Mutating an antibody against a Streptomyces DUF397 protein

The target was a DUF397 domain-containing protein from Streptomyces: MGLFLLQMSDDSEMILTAGRATRTDTGEVGFERIDARGNRSHFCTIAGGQIKAANARKTDDNGAERWEPQPSTGRWWAY

The starting antibody Fv, with each chain numbered sequentially: VH: QVQLQESGPGLVKPSQTLSLTCTVSAYSITGNYFWNWIRQHPGKGLEWIGYIIIDDYTSYNPSLKSRVTISRDTSKNQFSLKLSSVTAADTAVYYCARGGGRESFDSWGQGTTLTVSS VL: DIQMTQSPSSLSASVGDRVTITCRASQNVDRWLAWYQQKPGKVPKPLIYSISKLQSGVPSRFSGSGSGTDFTLTISSLQPEDVATYFCHQLLSDPETFGAGTKLELK

Structure prediction before any mutation:
């Protein structure tokens, strides 16, 4: 499970723990939990226009944890 | 508005564990914020210790990670710092602070001085 | 660790002066940059976040600018109450780090 930070359209921030998120071409984002055995379960959907930007917490090449911007479409990964 | 207050001992002996508690009022610590510990050594700048957030997710300064634990008690609206095996180098003013992800630390406690001395 | 280097370490200016304080990061910190004001004997107070966004309640004479590794805090017209030490802060990468501070005094 990883950490996601969302900048919302109303300028608020939302903090989520999730294993994966998928953004559709219409901008909806589905969030999944991934258990220790690798089983996925969906737990949250956020409507398309509500997210200005998303960052996931990642370990960089030097081993430091940092925020990494997530793409406008496709999958947002966390570890 | 939100208020933070540190509490704990002012004096700790070398090798002991420092234990500090931050009491938060006028806002729930289960909200969408980062709950930080920061310290300031005498005559030096600020050093980030770490934070705790939702689902007890924690992040720690790598230089302190082996000795530090940050935890929370949501029923008391408190979060705590434990720093083990203290030495004189841990003498500092300790602050708790609320922050956002990209946002600054918008609320700070008054700070509490810790002295490590025999 | 991302080092945050502030300059100058101290400065004196007169009421009404335009004051600039710089902060340089050893690595690109994107927009994860904030500024704080700490008056003598007080705790730090937030001024600016995300490089240039003014914290609520902060006078409009304060502004922030820059990108990537080079950042500036500007006070357009110095007031007596602006005597303080100013810190920059990067929040992109662990450990979060602060500049050593710039002490601003009145002439």

All structures and binding changes here came from computational predictions, not from measurements.

The first design put phenylalanine in place of light-chain Leu92, and predicted binding went down. The leucine had rested against the target's Trp67 and shared a backbone hydrogen bond with it. Phenylalanine kept that bond and reached the target's Arg57 and Arg66, but gave up the packing against Trp67. Several heavy-chain contacts also disappeared, suggesting that the ring fitted less well.

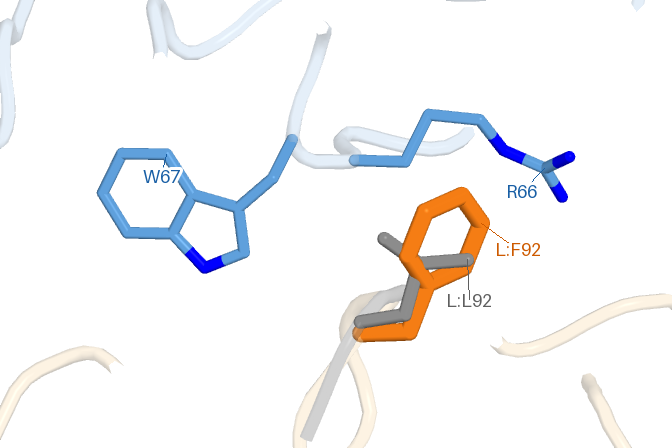
Phenylalanine (orange) in place of light-chain Leu92 (gray), with the target's Arg66 and Trp67 (blue). Throughout, dashed lines are the polar contacts of just the one model drawn; the text goes by what most predictions agree on, which may be fewer bonds.

With serine in place of light-chain Leu92, the modelled antibody gripped far more loosely than the starting design did. Serine also kept the backbone bond, and it added a hydrogen bond to the target's Arg66. Both replacements had lost leucine's greasy contact with the target's Trp67, and new polar contacts apparently could not make up for it.

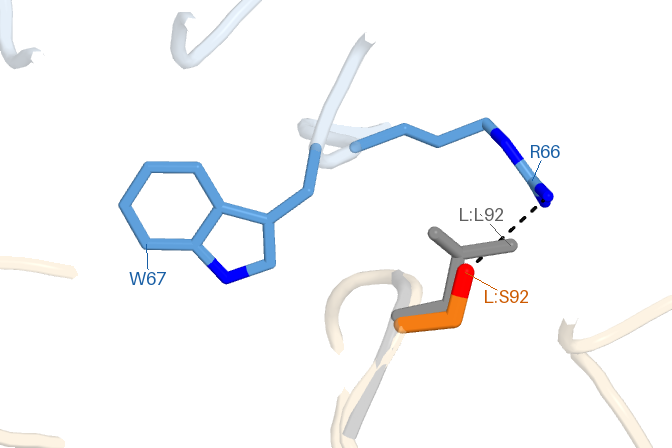
Serine in place of light-chain Leu92, with the target's Arg66 and Trp67.

Introducing tyrosine in place of heavy-chain Ile53 gave much looser predicted binding. In this second heavy-chain loop, isoleucine had touched the target's Leu3, and tyrosine extended to Ile15 as well. But heavy-chain Ile54 lost the target's Ile15 and Leu16, and heavy-chain Phe34 lost its Trp67. The large ring probably crowded its neighbors out of position.

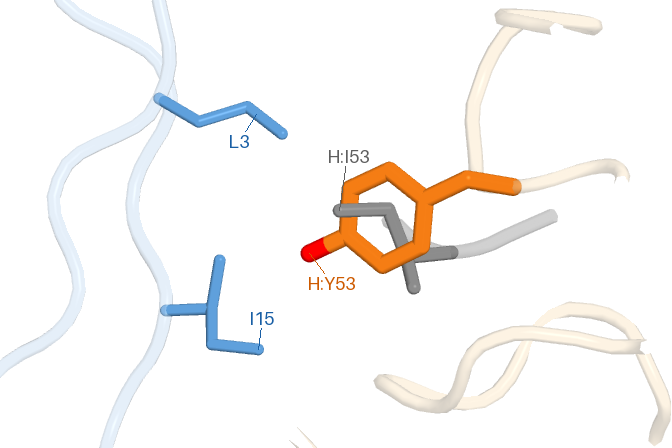
Tyrosine in place of heavy-chain Ile53, with the target's Leu3 and Ile15.

Valine in place of heavy-chain Ile54 left computed target engagement comparable to that of the starting design. Isoleucine had lain along the target's Ile15, Leu16 and Thr17, whereas valine, one carbon smaller, reached only Ile15. The wider coverage seemed dispensable, but nothing was gained and isoleucine stayed.

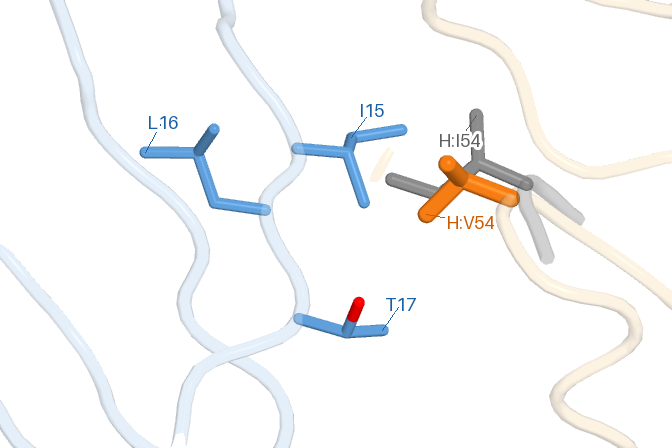
Valine in place of heavy-chain Ile54, with the target's Ile15, Leu16 and Thr17.

Lysine in place of heavy-chain Glu103 was a predicted upgrade to binding. The glutamate, in the third heavy-chain loop, had held its negative charge close to the target's Glu13. Lysine still lay against Glu13, but also formed a salt bridge with the target's Asp11 and a hydrogen bond to its backbone. Light-chain Tyr49 gained a bond to Asp11 too, and heavy-chain Tyr51 gained one to the target's Arg57. Trading repulsion for attraction at this acidic patch was the likely benefit. This became the best design so far, and Lys103 was carried forward.

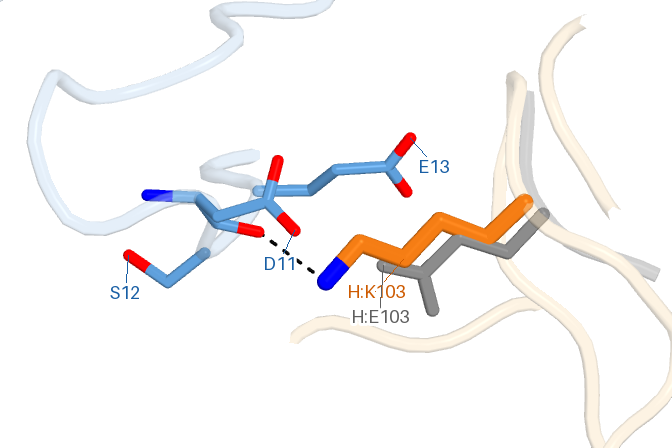
Lysine in place of heavy-chain Glu103, with the target's Asp11, Ser12 and Glu13.

Next came threonine in place of heavy-chain Ile53, which helped modelled binding further. Threonine is branched like isoleucine but smaller and more polar, and it still touched the target's Leu3. Around it, heavy-chain Phe34 shifted from the target's Leu5 to Leu3, while heavy-chain Asn32 and Tyr57 settled against the target's Ile15 and Arg57, respectively. Taken with the tyrosine result, this suggested that a compact residue left its neighbors room to fit. Thr53 joined Lys103 in the best design so far.

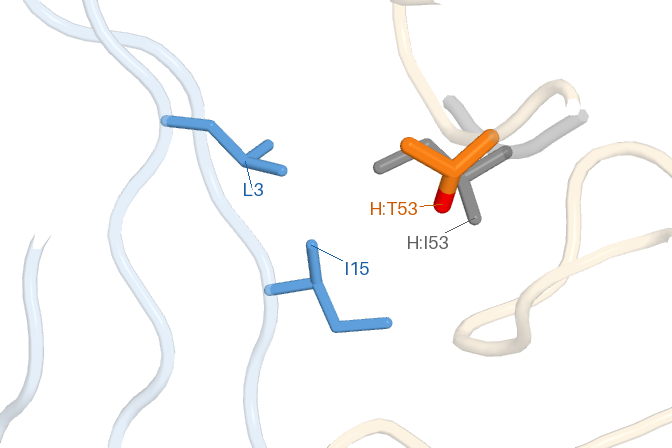
Threonine in place of heavy-chain Ile53, with the target's Leu3 and Ile15.

For isoleucine in place of heavy-chain Gly101, predicted binding fell, and the mutation was dropped. Isoleucine kept glycine's backbone hydrogen bond to the target's Glu13 and added hydrophobic contact with its Leu5 and Trp67. However, heavy-chain Lys103 came away from Glu13, and light-chain Tyr49 lost its bond to the target's Asp11. The loop may have needed glycine's small size or flexibility to meet the acidic patch.

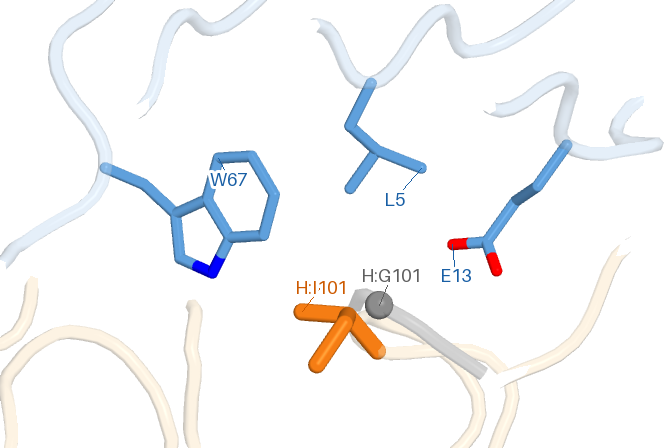
Isoleucine in place of heavy-chain Gly101, with the target's Leu5, Glu13 and Trp67.

Once serine was put in place of light-chain Asp94, the computed grip was about as tight as in the best design so far. Aspartate had formed a salt bridge with the target's Arg57 while sitting near its like-charged Glu65. Serine removed both the attraction and the repulsion, which may have cancelled out, and kept the backbone hydrogen bond to Glu65. Asp94 stayed.

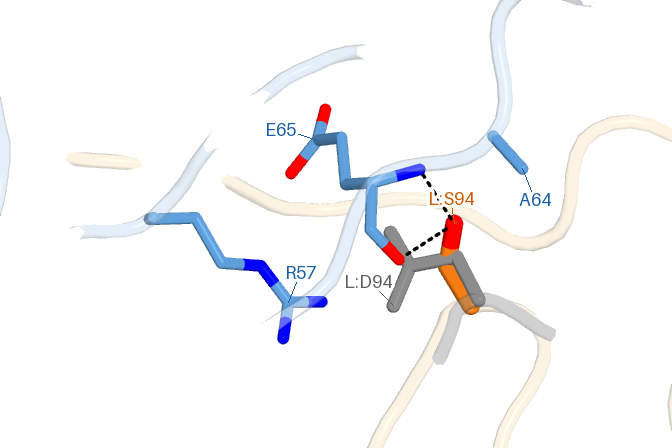
Serine in place of light-chain Asp94, with the target's Arg57, Ala64 and Glu65.

Introducing leucine in place of heavy-chain Arg102 left predicted binding steady. Arginine had hydrogen-bonded to the target's Gln7 and formed a salt bridge with its Asp11, while leucine retained only the backbone bond to its Glu13. The contacts did not explain why those losses cost so little. Arginine was retained.

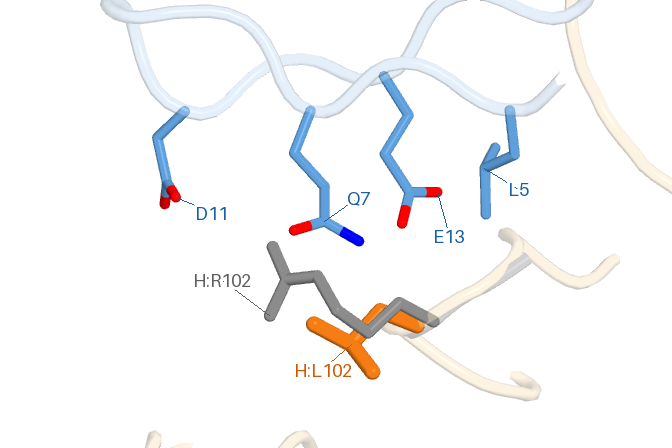
Leucine in place of heavy-chain Arg102, with the target's Leu5, Gln7, Asp11 and Glu13.

The modelled effect of threonine in place of heavy-chain Asp55 was negligible, so it was not adopted. Both side chains sat against the target's Thr17 and hydrogen-bonded to it. A neutral hydroxyl partner evidently did not require a negative charge opposite it.

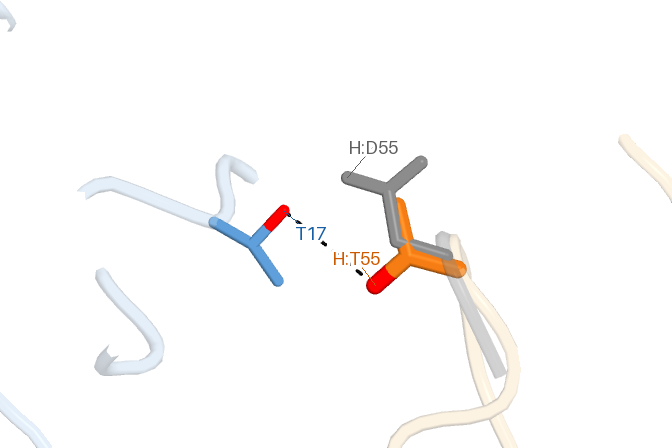
Threonine in place of heavy-chain Asp55, with the target's Thr17.

Threonine in place of heavy-chain Tyr57 was a neutral mutation for predicted binding. Tyrosine had spanned the target's Leu3 and Arg57 and hydrogen-bonded to its Glu65, whereas threonine only grazed the target's Leu3 and Thr17. The ring stayed in the design, though it seemed to contribute less than its reach implied.

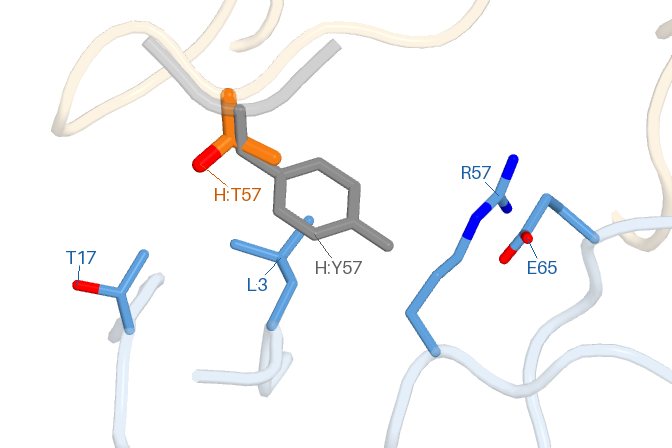
Threonine in place of heavy-chain Tyr57, with the target's Leu3, Thr17, Arg57 and Glu65.

Then came phenylalanine in place of light-chain Tyr49, which did not appreciably change computed binding. Removing the hydroxyl from this framework residue ended its hydrogen bond to the target's Asp11, and light-chain Lys53 lost its salt bridge there too. Asp11 still had heavy-chain partners, which perhaps sufficed. The mutation was set aside.

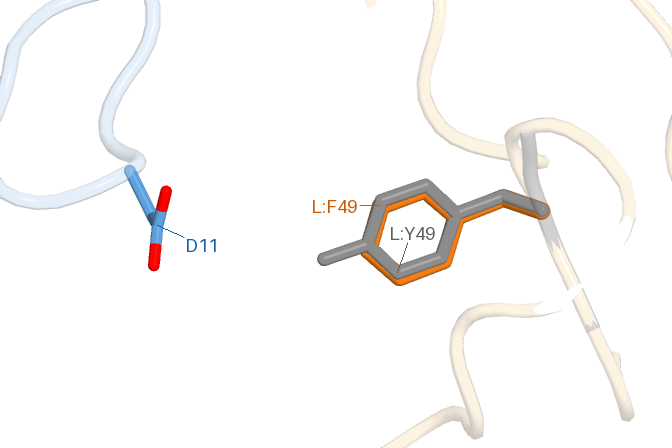
Phenylalanine in place of light-chain Tyr49, with the target's Asp11.

With threonine in place of heavy-chain Ser59, predicted binding stayed put, and serine was kept. Serine had hydrogen-bonded to the target's Arg57 and Glu65, but threonine hardly met either despite also having a hydroxyl. Such bonds may be worth little when water can take their place.

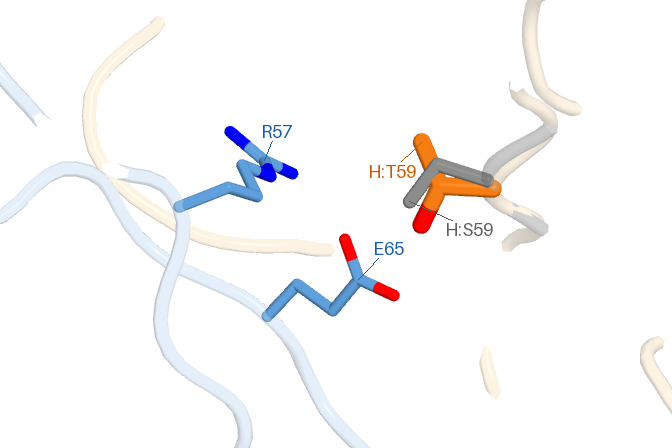
Threonine in place of heavy-chain Ser59, with the target's Arg57 and Glu65.

After tyrosine went in place of heavy-chain Asn32, the modelled antibody held on about as tightly as the best design so far. Asparagine, in the first heavy-chain loop, had hydrogen-bonded to the target's backbone at Glu13 and Ile15 and touched Met14 and Ile15. Tyrosine lay across the same stretch without those bonds, and light-chain contacts with the target's Asp11 lapsed. Broader packing may have offset the losses, but asparagine remained.

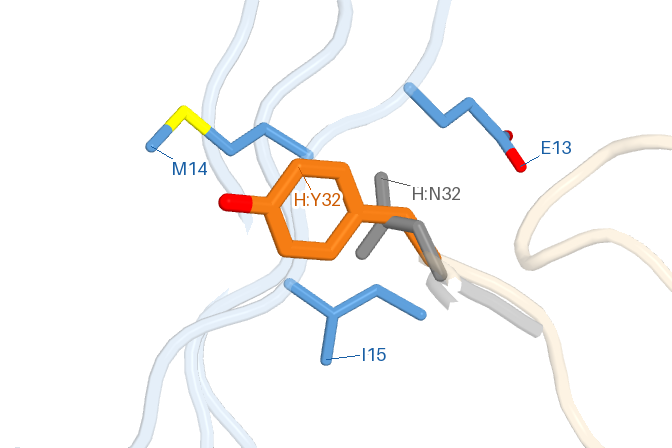
Tyrosine in place of heavy-chain Asn32, with the target's Glu13, Met14 and Ile15.

Introducing tyrosine in place of light-chain Lys53 gave essentially unchanged predicted binding. This lysine in the second light-chain loop had been drawn to the target's Asp11 but also sat near the target's positive Lys52. Tyrosine made no lasting contact, so it probably shed a benefit and a penalty together. It was not kept.

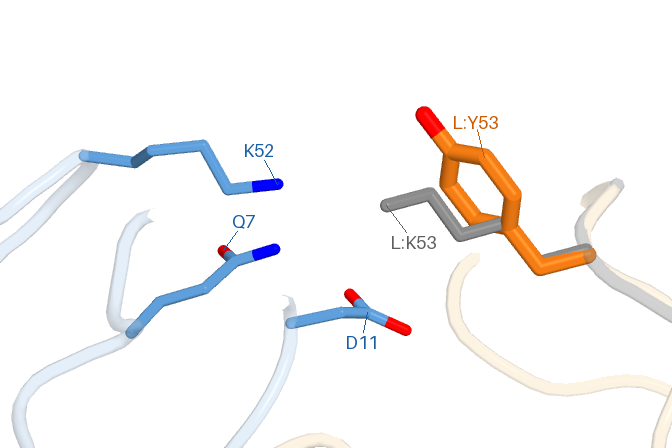
Tyrosine in place of light-chain Lys53, with the target's Gln7, Asp11 and Lys52.

Computed engagement with methionine in place of light-chain Lys53 was comparable to that of the best design so far. Methionine is long and flexible like lysine but uncharged, and it found no stable partner on the target. As with tyrosine, the result suggested that the lysine's opposing charge interactions had little net value. Lysine stayed.

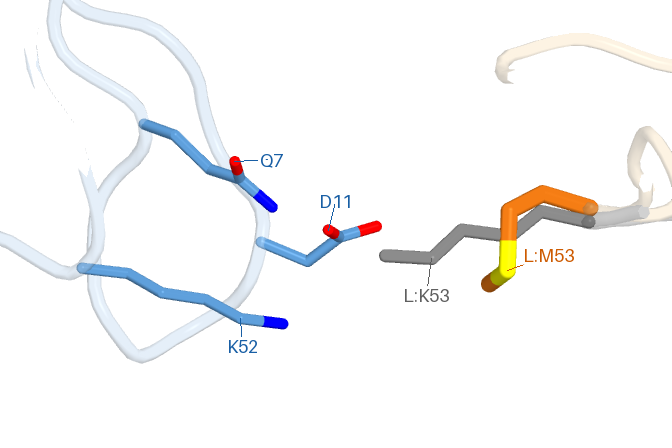
Methionine in place of light-chain Lys53, with the target's Gln7, Asp11 and Lys52.

Arginine in place of light-chain Asp94 was neither an upgrade nor a downgrade to predicted binding. The salt bridge switched from the target's Arg57 to its Glu65, and a hydrogen bond to the backbone of its Gly63 appeared, while heavy-chain Tyr57 and Ser59 lost contact with Arg57. With both charges nearby, the site seemed to have no preference. Aspartate, serine and arginine all shared the backbone bond to Glu65, and aspartate was retained.

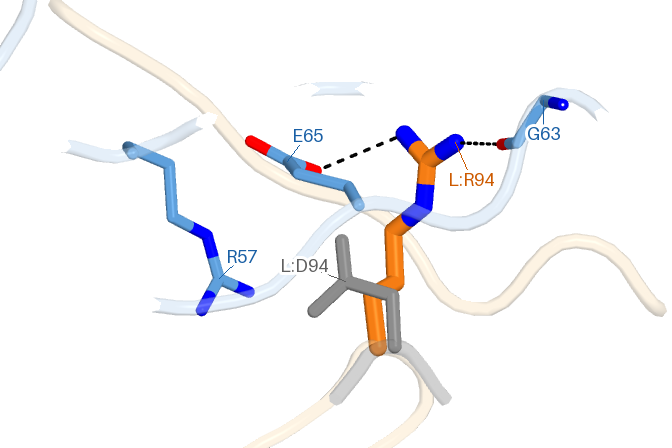
Arginine in place of light-chain Asp94, with the target's Arg57, Gly63 and Glu65.

Glutamate in place of heavy-chain Asp55 made no real difference to modelled binding and was not adopted. The longer side chain still touched the target's Thr17 but no longer hydrogen-bonded to it. Since threonine had kept that bond with the same outcome, the bond appeared to matter little.

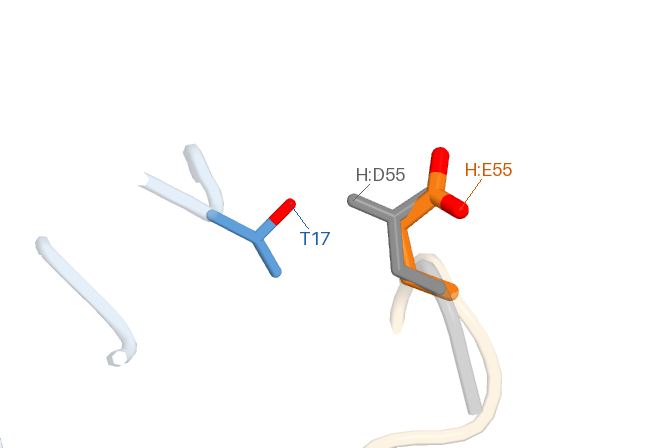
Glutamate in place of heavy-chain Asp55, with the target's Thr17.

The best design overall carried lysine in place of heavy-chain Glu103 and threonine in place of heavy-chain Ile53. It had a confidently modelled interface and was predicted to bind better than the starting antibody.

Its sequence was: VH: QVQLQESGPGLVKPSQTLSLTCTVSAYSITGNYFWNWIRQHPGKGLEWIGYITIDDYTSYNPSLKSRVTISRDTSKNQFSLKLSSVTAADTAVYYCARGGGRKSFDSWGQGTTLTVSS VL: DIQMTQSPSSLSASVGDRVTITCRASQNVDRWLAWYQQKPGKVPKPLIYSISKLQSGVPSRFSGSGSGTDFTLTISSLQPEDVATYFCHQLLSDPETFGAGTKLELK

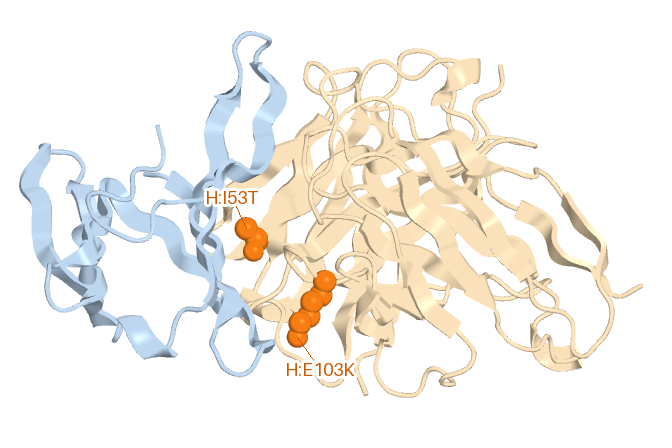
The final complex, with the target in pale blue, the antibody in pale orange and the mutated side chains as orange spheres.

For this target, the predictions favored lysine over a negative charge at heavy-chain 103, facing the target's acidic Asp11 and Glu13. Its salt bridge did not persist in the final model, so relief of repulsion and the bond to Asp11's backbone may have mattered more. They also favored compact threonine at heavy-chain 53 beside the target's Leu3, glycine at heavy-chain 101, and leucine at light-chain 92 against the target's Trp67. Heavy-chain Phe34 and light-chain Trp32 supplied aromatic contact around Trp67 as well, though neither was mutated.

Heavy-chain 32, 54, 55, 57, 59 and 102 and light-chain 49, 53 and 94 tolerated the individual changes tried, even when hydrogen bonds or salt bridges vanished. The predictions argued against bulk at heavy-chain 53 or 101 and against trading light-chain Leu92 for a ring or a small polar residue. Each of those mutations made new contacts, yet each lowered predicted binding as existing ones gave way.